# Editing a minibinder against ribosomal protein bL28

The target was large ribosomal subunit protein bL28.

Target sequence: MSRVCELTGKGVQTGNNVSHANNKTKRRFLPNLCQVTLISDALGQRFRLRVSAAALRSVEHRGGLDAFLLKSGENELSMRARLLRRQIAKKTAEAA

Starting minibinder: SPYSPEEREEYRQLVQLARNSLAMDQREVARHGGANAKMKKHIRALLKDVRQLRRDAKKALGDGEPELMREIDQIIRDVEALLRQ

Structure prediction before any mutation:
């Protein structure tokens, strides 16, 4: 099971041994991933992705998957997102 | 257990994305008549990613997907060949 956001590559711990280990209350380090379908207008394709809530907000803020990928720095993206960006950038630049 | 159906499918999708990226780079180099410095920078970035893909796939799938590992190795060789143009 993938344990990272498929857009940003940030780790998400799903029941693993990361611990805040202060025998008191609560505090779980398990940010949730959302299973969403995002559309690339440039590729004419839909992608079902597991993404963090933070990444999803960024996609929405930037106006969609293509804009998110093209405006992101290489270090902000997972490998999967970088591969998608390559396809989108080249499709956009070909100016068919 | 080193295998799950979900992980196997996830890695197959990543390999397909890498293959698509390689095909796009091959077309661009062919159209240009060779690889200039800007193209090679992007091709080296792809090589770094596919090498990482190989490491991640080996760790997650072990010896259970030898055909997939051979596909990744071939992509790496093809990207390396593209850099020599």
């Amino acid at each position: 099971m993938s344990r990272v956001c498929e857009l940003t590559g940030k780790g998400v711990q799903t029941g693993n041994n990361v611990s805040h280990a202060n025998n008191k209350t609560k505090r779980r380090f398990l940010p949730n991933l959302c299973q969403v379908t995002l559309i690339s207008d440039a590729l004419g394709q839909r992608f079902r992705l597991r993404v963090s809530a933070a990444a999803l907000r960024s996609v929405e803020h930037r106006g969609g998957l293509d804009a998110f990928l093209l405006k992101s720095g290489e270090n902000e993206l997972s490998m999967r997102a970088r591969l998608l960006r390559r396809q989108i950038a080249k499709k956009t630049a070909e100016a068919a | 257990s080193p295998y799950s159906p979900e992980e196997r499918e996830e890695y197959r999708q990543l390999v397909q994305l890498a293959r698509n990226s390689l095909a796009m780079d091959q077309r661009e180099v062919a159209r240009h008549g060779g690889a200039n410095a800007k193209m090679k920078k992007h091709i080296r970035a792809l090589l770094k990613d596919v090498r990482q893909l190989r490491r991640d796939a080996k760790k997650a799938l072990g010896d259970g997907e030898p055909e997939l590992m051979r596909e990744i190795d071939q992509i790496i060789r093809d990207v390396e060949a593209l850099l020599r143009q």

Every structure and binding outcome here was predicted by a computational model, and none was measured in the lab.

## Helix 1 and the target's basic side chains

The first candidate carried N20L+M24F on the binder's first helix. N20 had only grazed target Q87, while M24 lay against target Q87 and K90. The pair scored below the starting design, which remained the running best. L20 settled against Q87 and binder S21 gained a hydrogen bond to it, but F24 reached only K90. A rigid ring may have followed these long polar side chains less well than flexible methionine, though either edit could have been responsible.

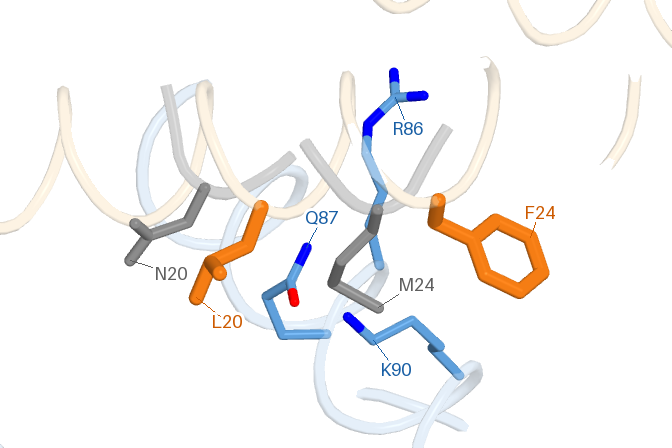
N20L+M24F near target R86, Q87 and K90, with old side chains in gray, new ones in orange and target residues in blue. Throughout, dashed lines are the polar contacts of just the one model drawn; the text follows the consensus of the predictions, so the two can differ.

E10I+D25W replaced two of the binder's acids. E10 had formed a salt bridge with target R50 while sitting near the like-charged E6, and D25 had paired with target R86 and K90. This candidate was predicted to destabilize the complex severely, and the model could not place the binder with confidence. Giving up negative charges that faced basic residues was a plausible cause.

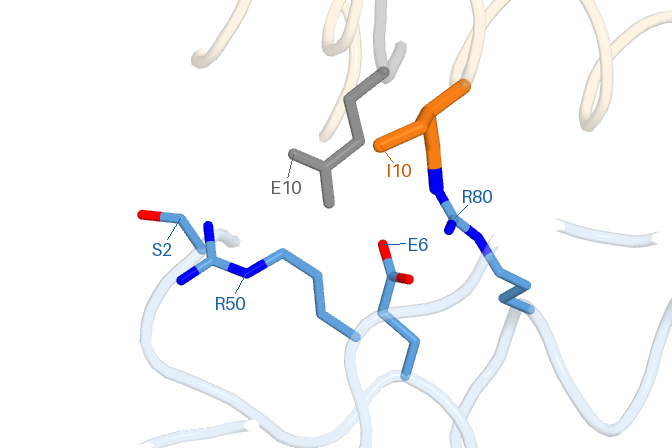
E10I with target S2, E6, R50 and R80.

Next came L14Q, at a binder leucine that rested against target R80. It scored far below the running best. Q14 still lay against R80, so the contacts alone did not explain the drop. Arginine has a greasy stretch of carbons beneath its charged tip, and leucine probably suited that surface better than a polar amide did.

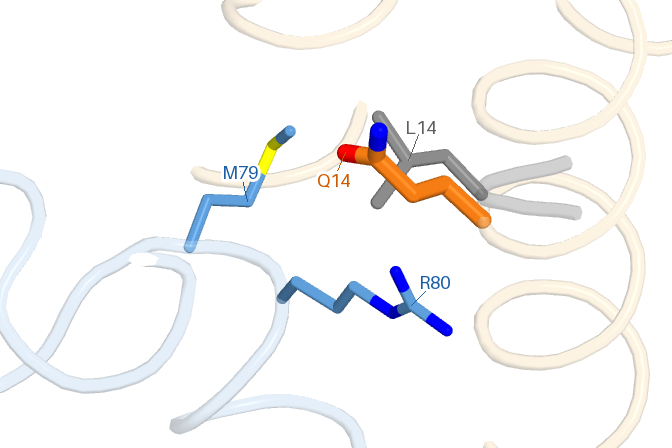
L14Q beside target M79 and R80.

## Helix 2 opposite target M79 and R86

On the binder's second helix, D49W+L53Y changed two residues that touched target M79. D49 also made a salt bridge with target R82. The result was about level with the running best, and the edits were not kept.

The binder shifted, with W49 spreading over target M79, R80 and L83 and Y53 finding no lasting partner. Binder Q13 moved its hydrogen bond from target R80 to the backbone of R46, and binder H42 gained one to target R86. The broad tryptophan surface may have made up for the lost salt bridge.

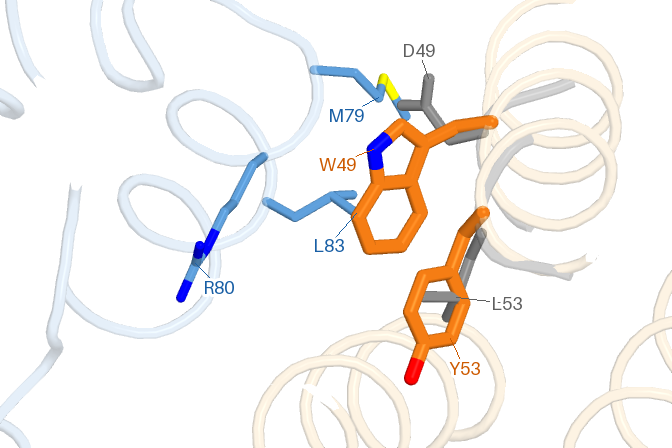
D49W+L53Y with target M79, R80 and L83, the old binder overlaid on the new pose.

S4I+L53Y combined the same tyrosine with an edit in a binder loop. S4 had no consistent contact with the target, and L53 leaned on target M79. This pairing fell far below the running best and yielded no reliable binding arrangement, leaving no contacts to interpret. The tyrosine may have been tolerable only alongside W49, or losing serine may have unsettled the start of helix 1.

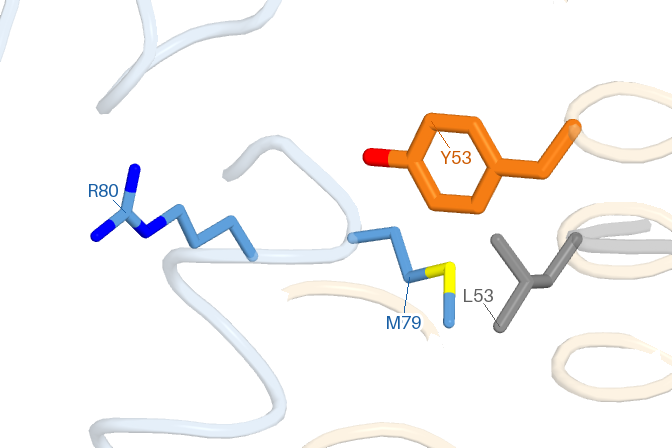
L53Y next to target M79 and R80.

In L46M+D49Q, the binder residues replaced were a leucine lying on target R86 and the aspartate that met target M79 and R82. The model predicted a much less stable complex. M46 stayed on R86, and binder L17 gained a backbone hydrogen bond with target Q87. Q49 touched R82 and hydrogen-bonded to target E74, but the salt bridge and the M79 contact were gone. Glutamine perhaps offered too little in exchange for the charge, although the methionine could also have contributed.

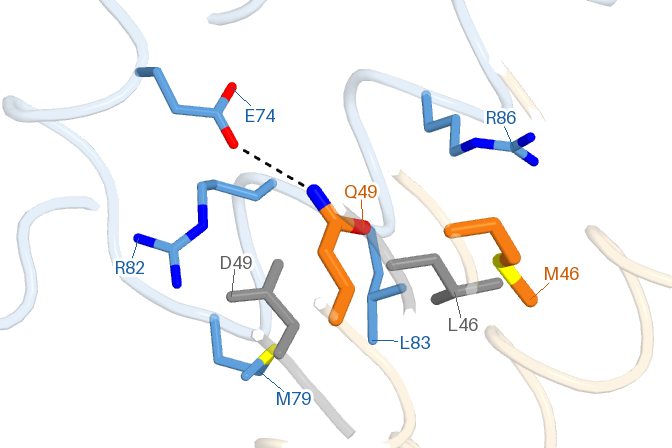
L46M+D49Q among target E74, M79, R82, L83 and R86.

H42A+L46F changed two binder neighbors of target R86: H42 had a backbone hydrogen bond with it, and L46 rested against it. The candidate was predicted to stabilize the complex and became the running best, with both edits carried forward.

A42 kept the backbone bond, which needed no histidine ring, and F46 covered target L83 as well as R86. Binder L17 gained a backbone hydrogen bond with target Q87 and lost touch with L84. Alanine favors helices and may have eased crowding near the arginine, while phenylalanine offered more nonpolar surface. This candidate alone could not separate those effects.

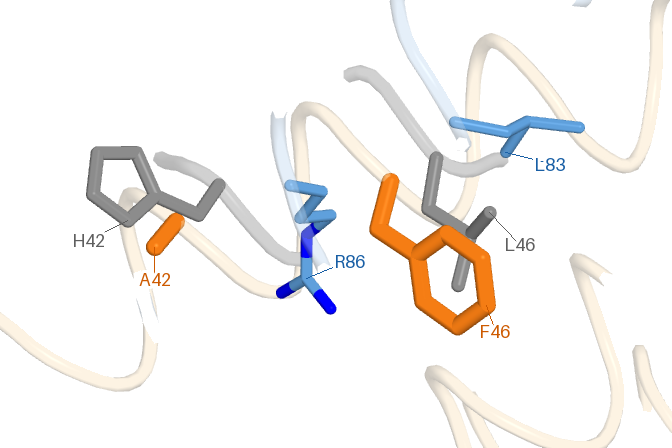
H42A+L46F facing target L83 and R86.

F46E+D49Y followed. Binder F46 lay across target L83 and R86, and binder D49 now sat near the acidic target E74 while still pairing with R82. The candidate scored far below the running best.

In a shifted pose, E46 formed a salt bridge with target R86 and touched M79 and L83, while Y49 lay over target M79, R80 and L83. Helix 1 picked up some packing, but binder D25 lost its bridge to target K90, Q13 its bond to target R80, and M24 its contact with target Q87. The new interactions on one helix seemed to come at the other's expense.

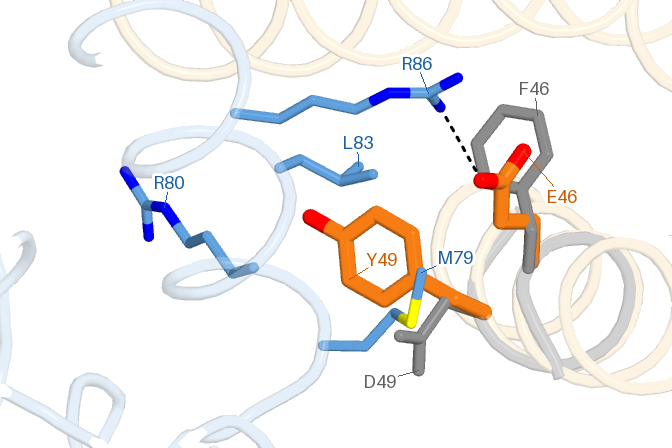
F46E+D49Y with target M79, R80, L83 and R86, the old binder superimposed on the new pose.

## Both helices around target R80 and L83

Back on helix 1, E10V+L17F replaced an acid near target E6 and a leucine that touched target L83 and shared a backbone hydrogen bond with Q87. A large destabilization was predicted. V10 only brushed target R80, while F17 pressed against target F47, L84 and Q87 and no longer met L83. The ring may have been the wrong shape for this patch, and any relief from removing the repulsion with E6 was not enough to rescue the pair.

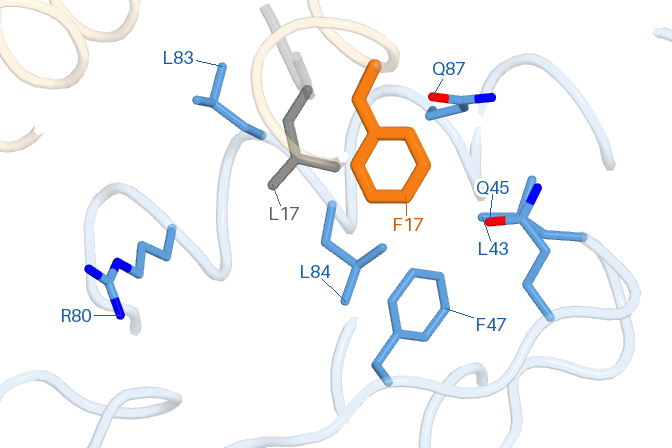
L17F amid target L43, Q45, F47, R80, L83, L84 and Q87.

F46L restored the binder's original leucine where phenylalanine had covered target L83 and R86, leaving A42 in place. Predicted stability hardly changed, and the running best kept F46. L46 made only glancing contact with those two residues, while binder L17 regained target L84. Since the ring could be removed at so little cost, H42A probably supplied much of the earlier gain.

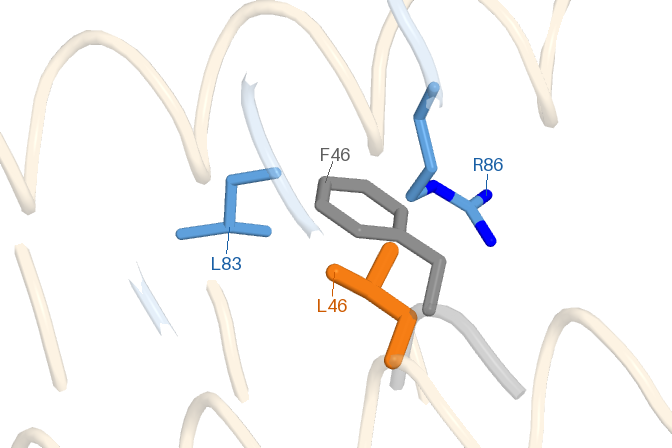
F46L alongside target L83 and R86.

With Q13D+D25W, the binder exchanged a glutamine that hydrogen-bonded to target R80 and the aspartate that bridged target R86 and K90. It landed far below the running best, and its position on the target was uncertain. Both candidates containing D25W had now ended this way, suggesting that a small acid between those two basic residues mattered. The tryptophan was never tried alone, however.

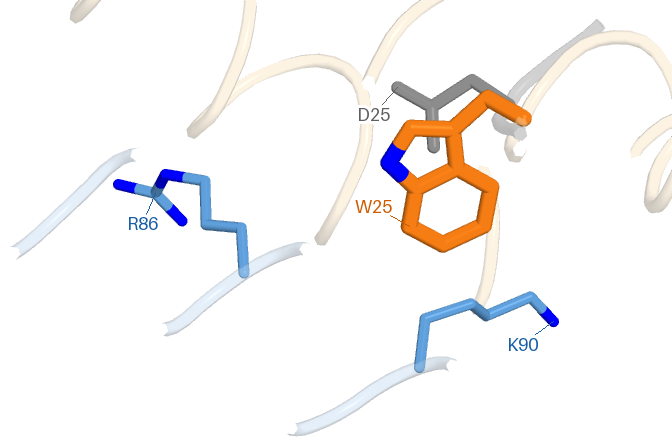
D25W with target R86 and K90.

Q26R+Q52E put a new charge on each binder helix. Q26 had no regular partner on the target, and Q52 lay against target M79. This candidate scored above the running best and took its place.

E52 kept the M79 contact and added a salt bridge to target R82, while R26 stayed out of the interface. Helix 1 adjusted too: binder Y11 now leaned on target R80 and hydrogen-bonded to it in place of Q13, and binder L17 met target F47 while giving up L83 and its backbone bond with Q87. Glutamate is close to glutamine in shape, so adding a complementary charge without losing packing was an appealing explanation, though an indirect effect of R26 could not be excluded.

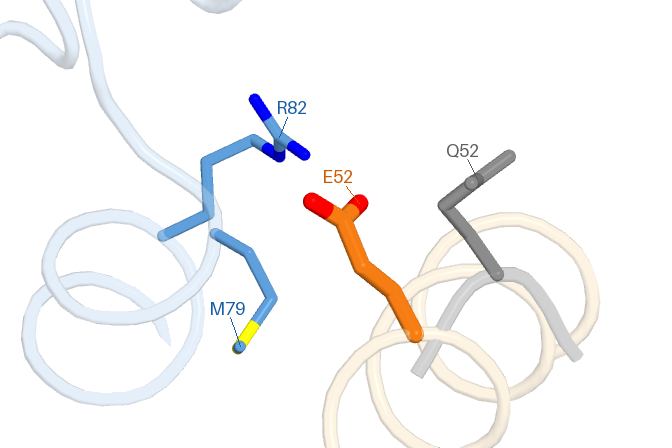
Q52E beside target M79 and R82.

A18V enlarged a helix 1 alanine that had made no sustained contact with the target. The edit was predicted to stabilize the complex and joined the running best. V18 reached target L83, and binder L14 came to rest on that leucine as well. Valine's two extra methyl groups likely filled a gap beside a hydrophobic side chain that alanine had been too short to reach.

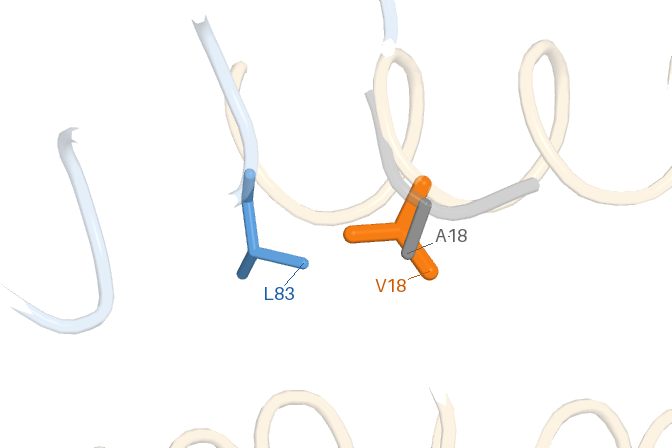
A18V next to target L83.

One position away, L17M altered a binder leucine that by now nestled among target F47, L83, L84 and Q87. The candidate came in far below the running best. M17 held on to only L84 and Q87. Elsewhere on the binder, Y11 lost its packing against target R80, L14 its contact with target L83, and S21 its hydrogen bond to target Q87, although E10 gained a salt bridge to R80. Together with the earlier phenylalanine, this suggested that being hydrophobic was not enough here, and that leucine's compact, branched shape mattered.

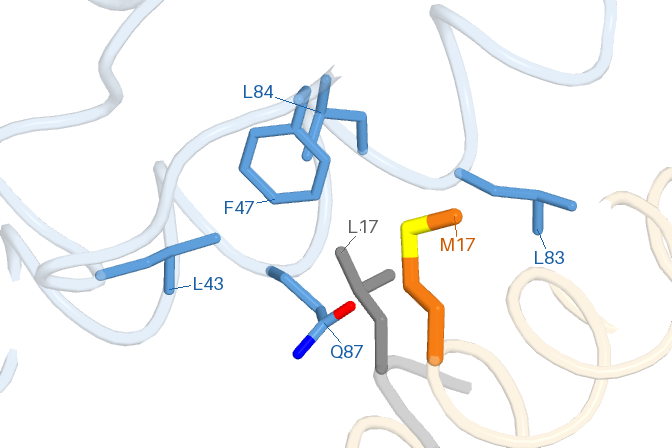
L17M among target L43, F47, L83, L84 and Q87.

## The rim of the interface

E7Y+M24H edited opposite ends of helix 1. E7 had no persistent target contact, whereas M24 lay along target K90, K91 and E94. The candidate scored about even with the running best and was not adopted. Y7 skimmed target M1 and R50, and binder E10 formed a salt bridge with R50. H24 kept K90 and E94, adding a hydrogen bond to the latter but losing K91. Trading some packing for polar contacts may have roughly balanced out on this charged surface.

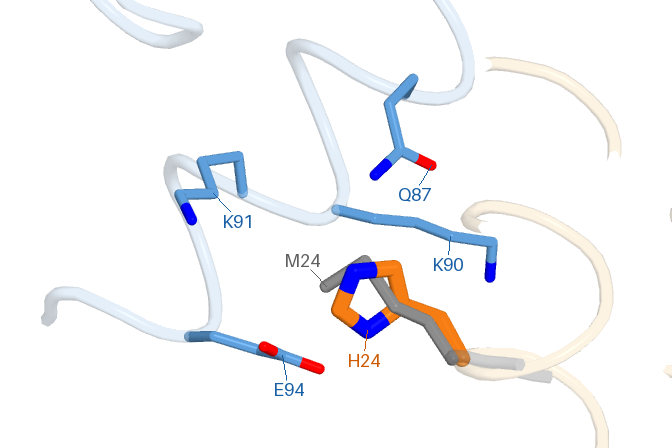
M24H near target Q87, K90, K91 and E94.

E10W+D49Y swapped two binder acids for aromatic residues. E10 sat near target E6, and D49 touched target M79, R82 and L83, forming a salt bridge with R82. The pair was predicted to destabilize the complex greatly.

The binder moved, with W10 lying against target Q35, L49 and R50 and hydrogen-bonding to the backbone of R48. Y49 met target M1, M79, R80 and L83. Meanwhile binder Y11 let go of target R80, and binder L14 left target L83. The large rings found surfaces of their own, but apparently drew the binder away from a better fit.

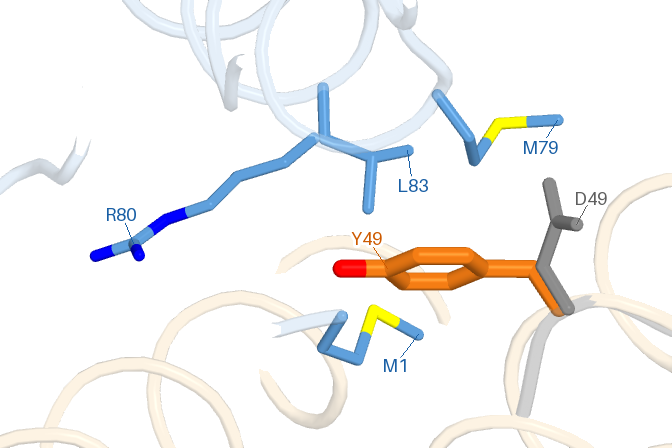
D49Y with target M1, M79, R80 and L83, the old binder laid over the new pose.

## The interface as a whole

The best design overall carried A18V+Q26R+H42A+L46F+Q52E. It scored far above the starting design, and its interface was predicted with confidence.

Final minibinder: SPYSPEEREEYRQLVQLVRNSLAMDRREVARHGGANAKMKKAIRAFLKDVRELRRDAKKALGDGEPELMREIDQIIRDVEALLRQ

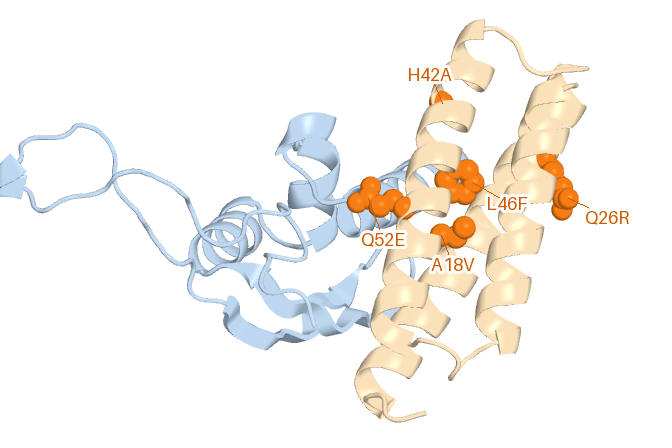
The whole final complex, with the target in pale blue, the binder in pale orange and side chains that differ from the start as orange spheres.

The predictions favored a closely fitted hydrophobic center around target L83, formed by binder L14, L17, V18, F46 and L53. Single edits gave the clearest evidence: leucine over glutamine at 14, leucine over methionine at 17, and valine over alanine at 18. Binder position 46 accepted either leucine or phenylalanine, and alanine appeared preferable to histidine at 42.

Around that center, the predictions favored acids facing the target's basic residues. Binder D25 paired with target R86 and K90, E28 with target K90, D49 and E52 with target R82, and D56 with target R80. Hydrogen bonds from binder Y11, Q13 and S21, and a salt bridge from binder R27 to target E94, filled out the polar border, though none of these was tested in isolation.

The predictions argued against making binder position 14 polar, reshaping the leucine at 17, or replacing the acid at 25 with a bulky ring. Candidates that removed the acid at 10 or 49 never scored above the running best, although each carried a second edit, and every candidate with an aromatic residue at 49 shifted the pose. On this target, the model favored keeping the central leucines, filling small gaps beside them, and meeting the surrounding arginines and lysines with negative charge.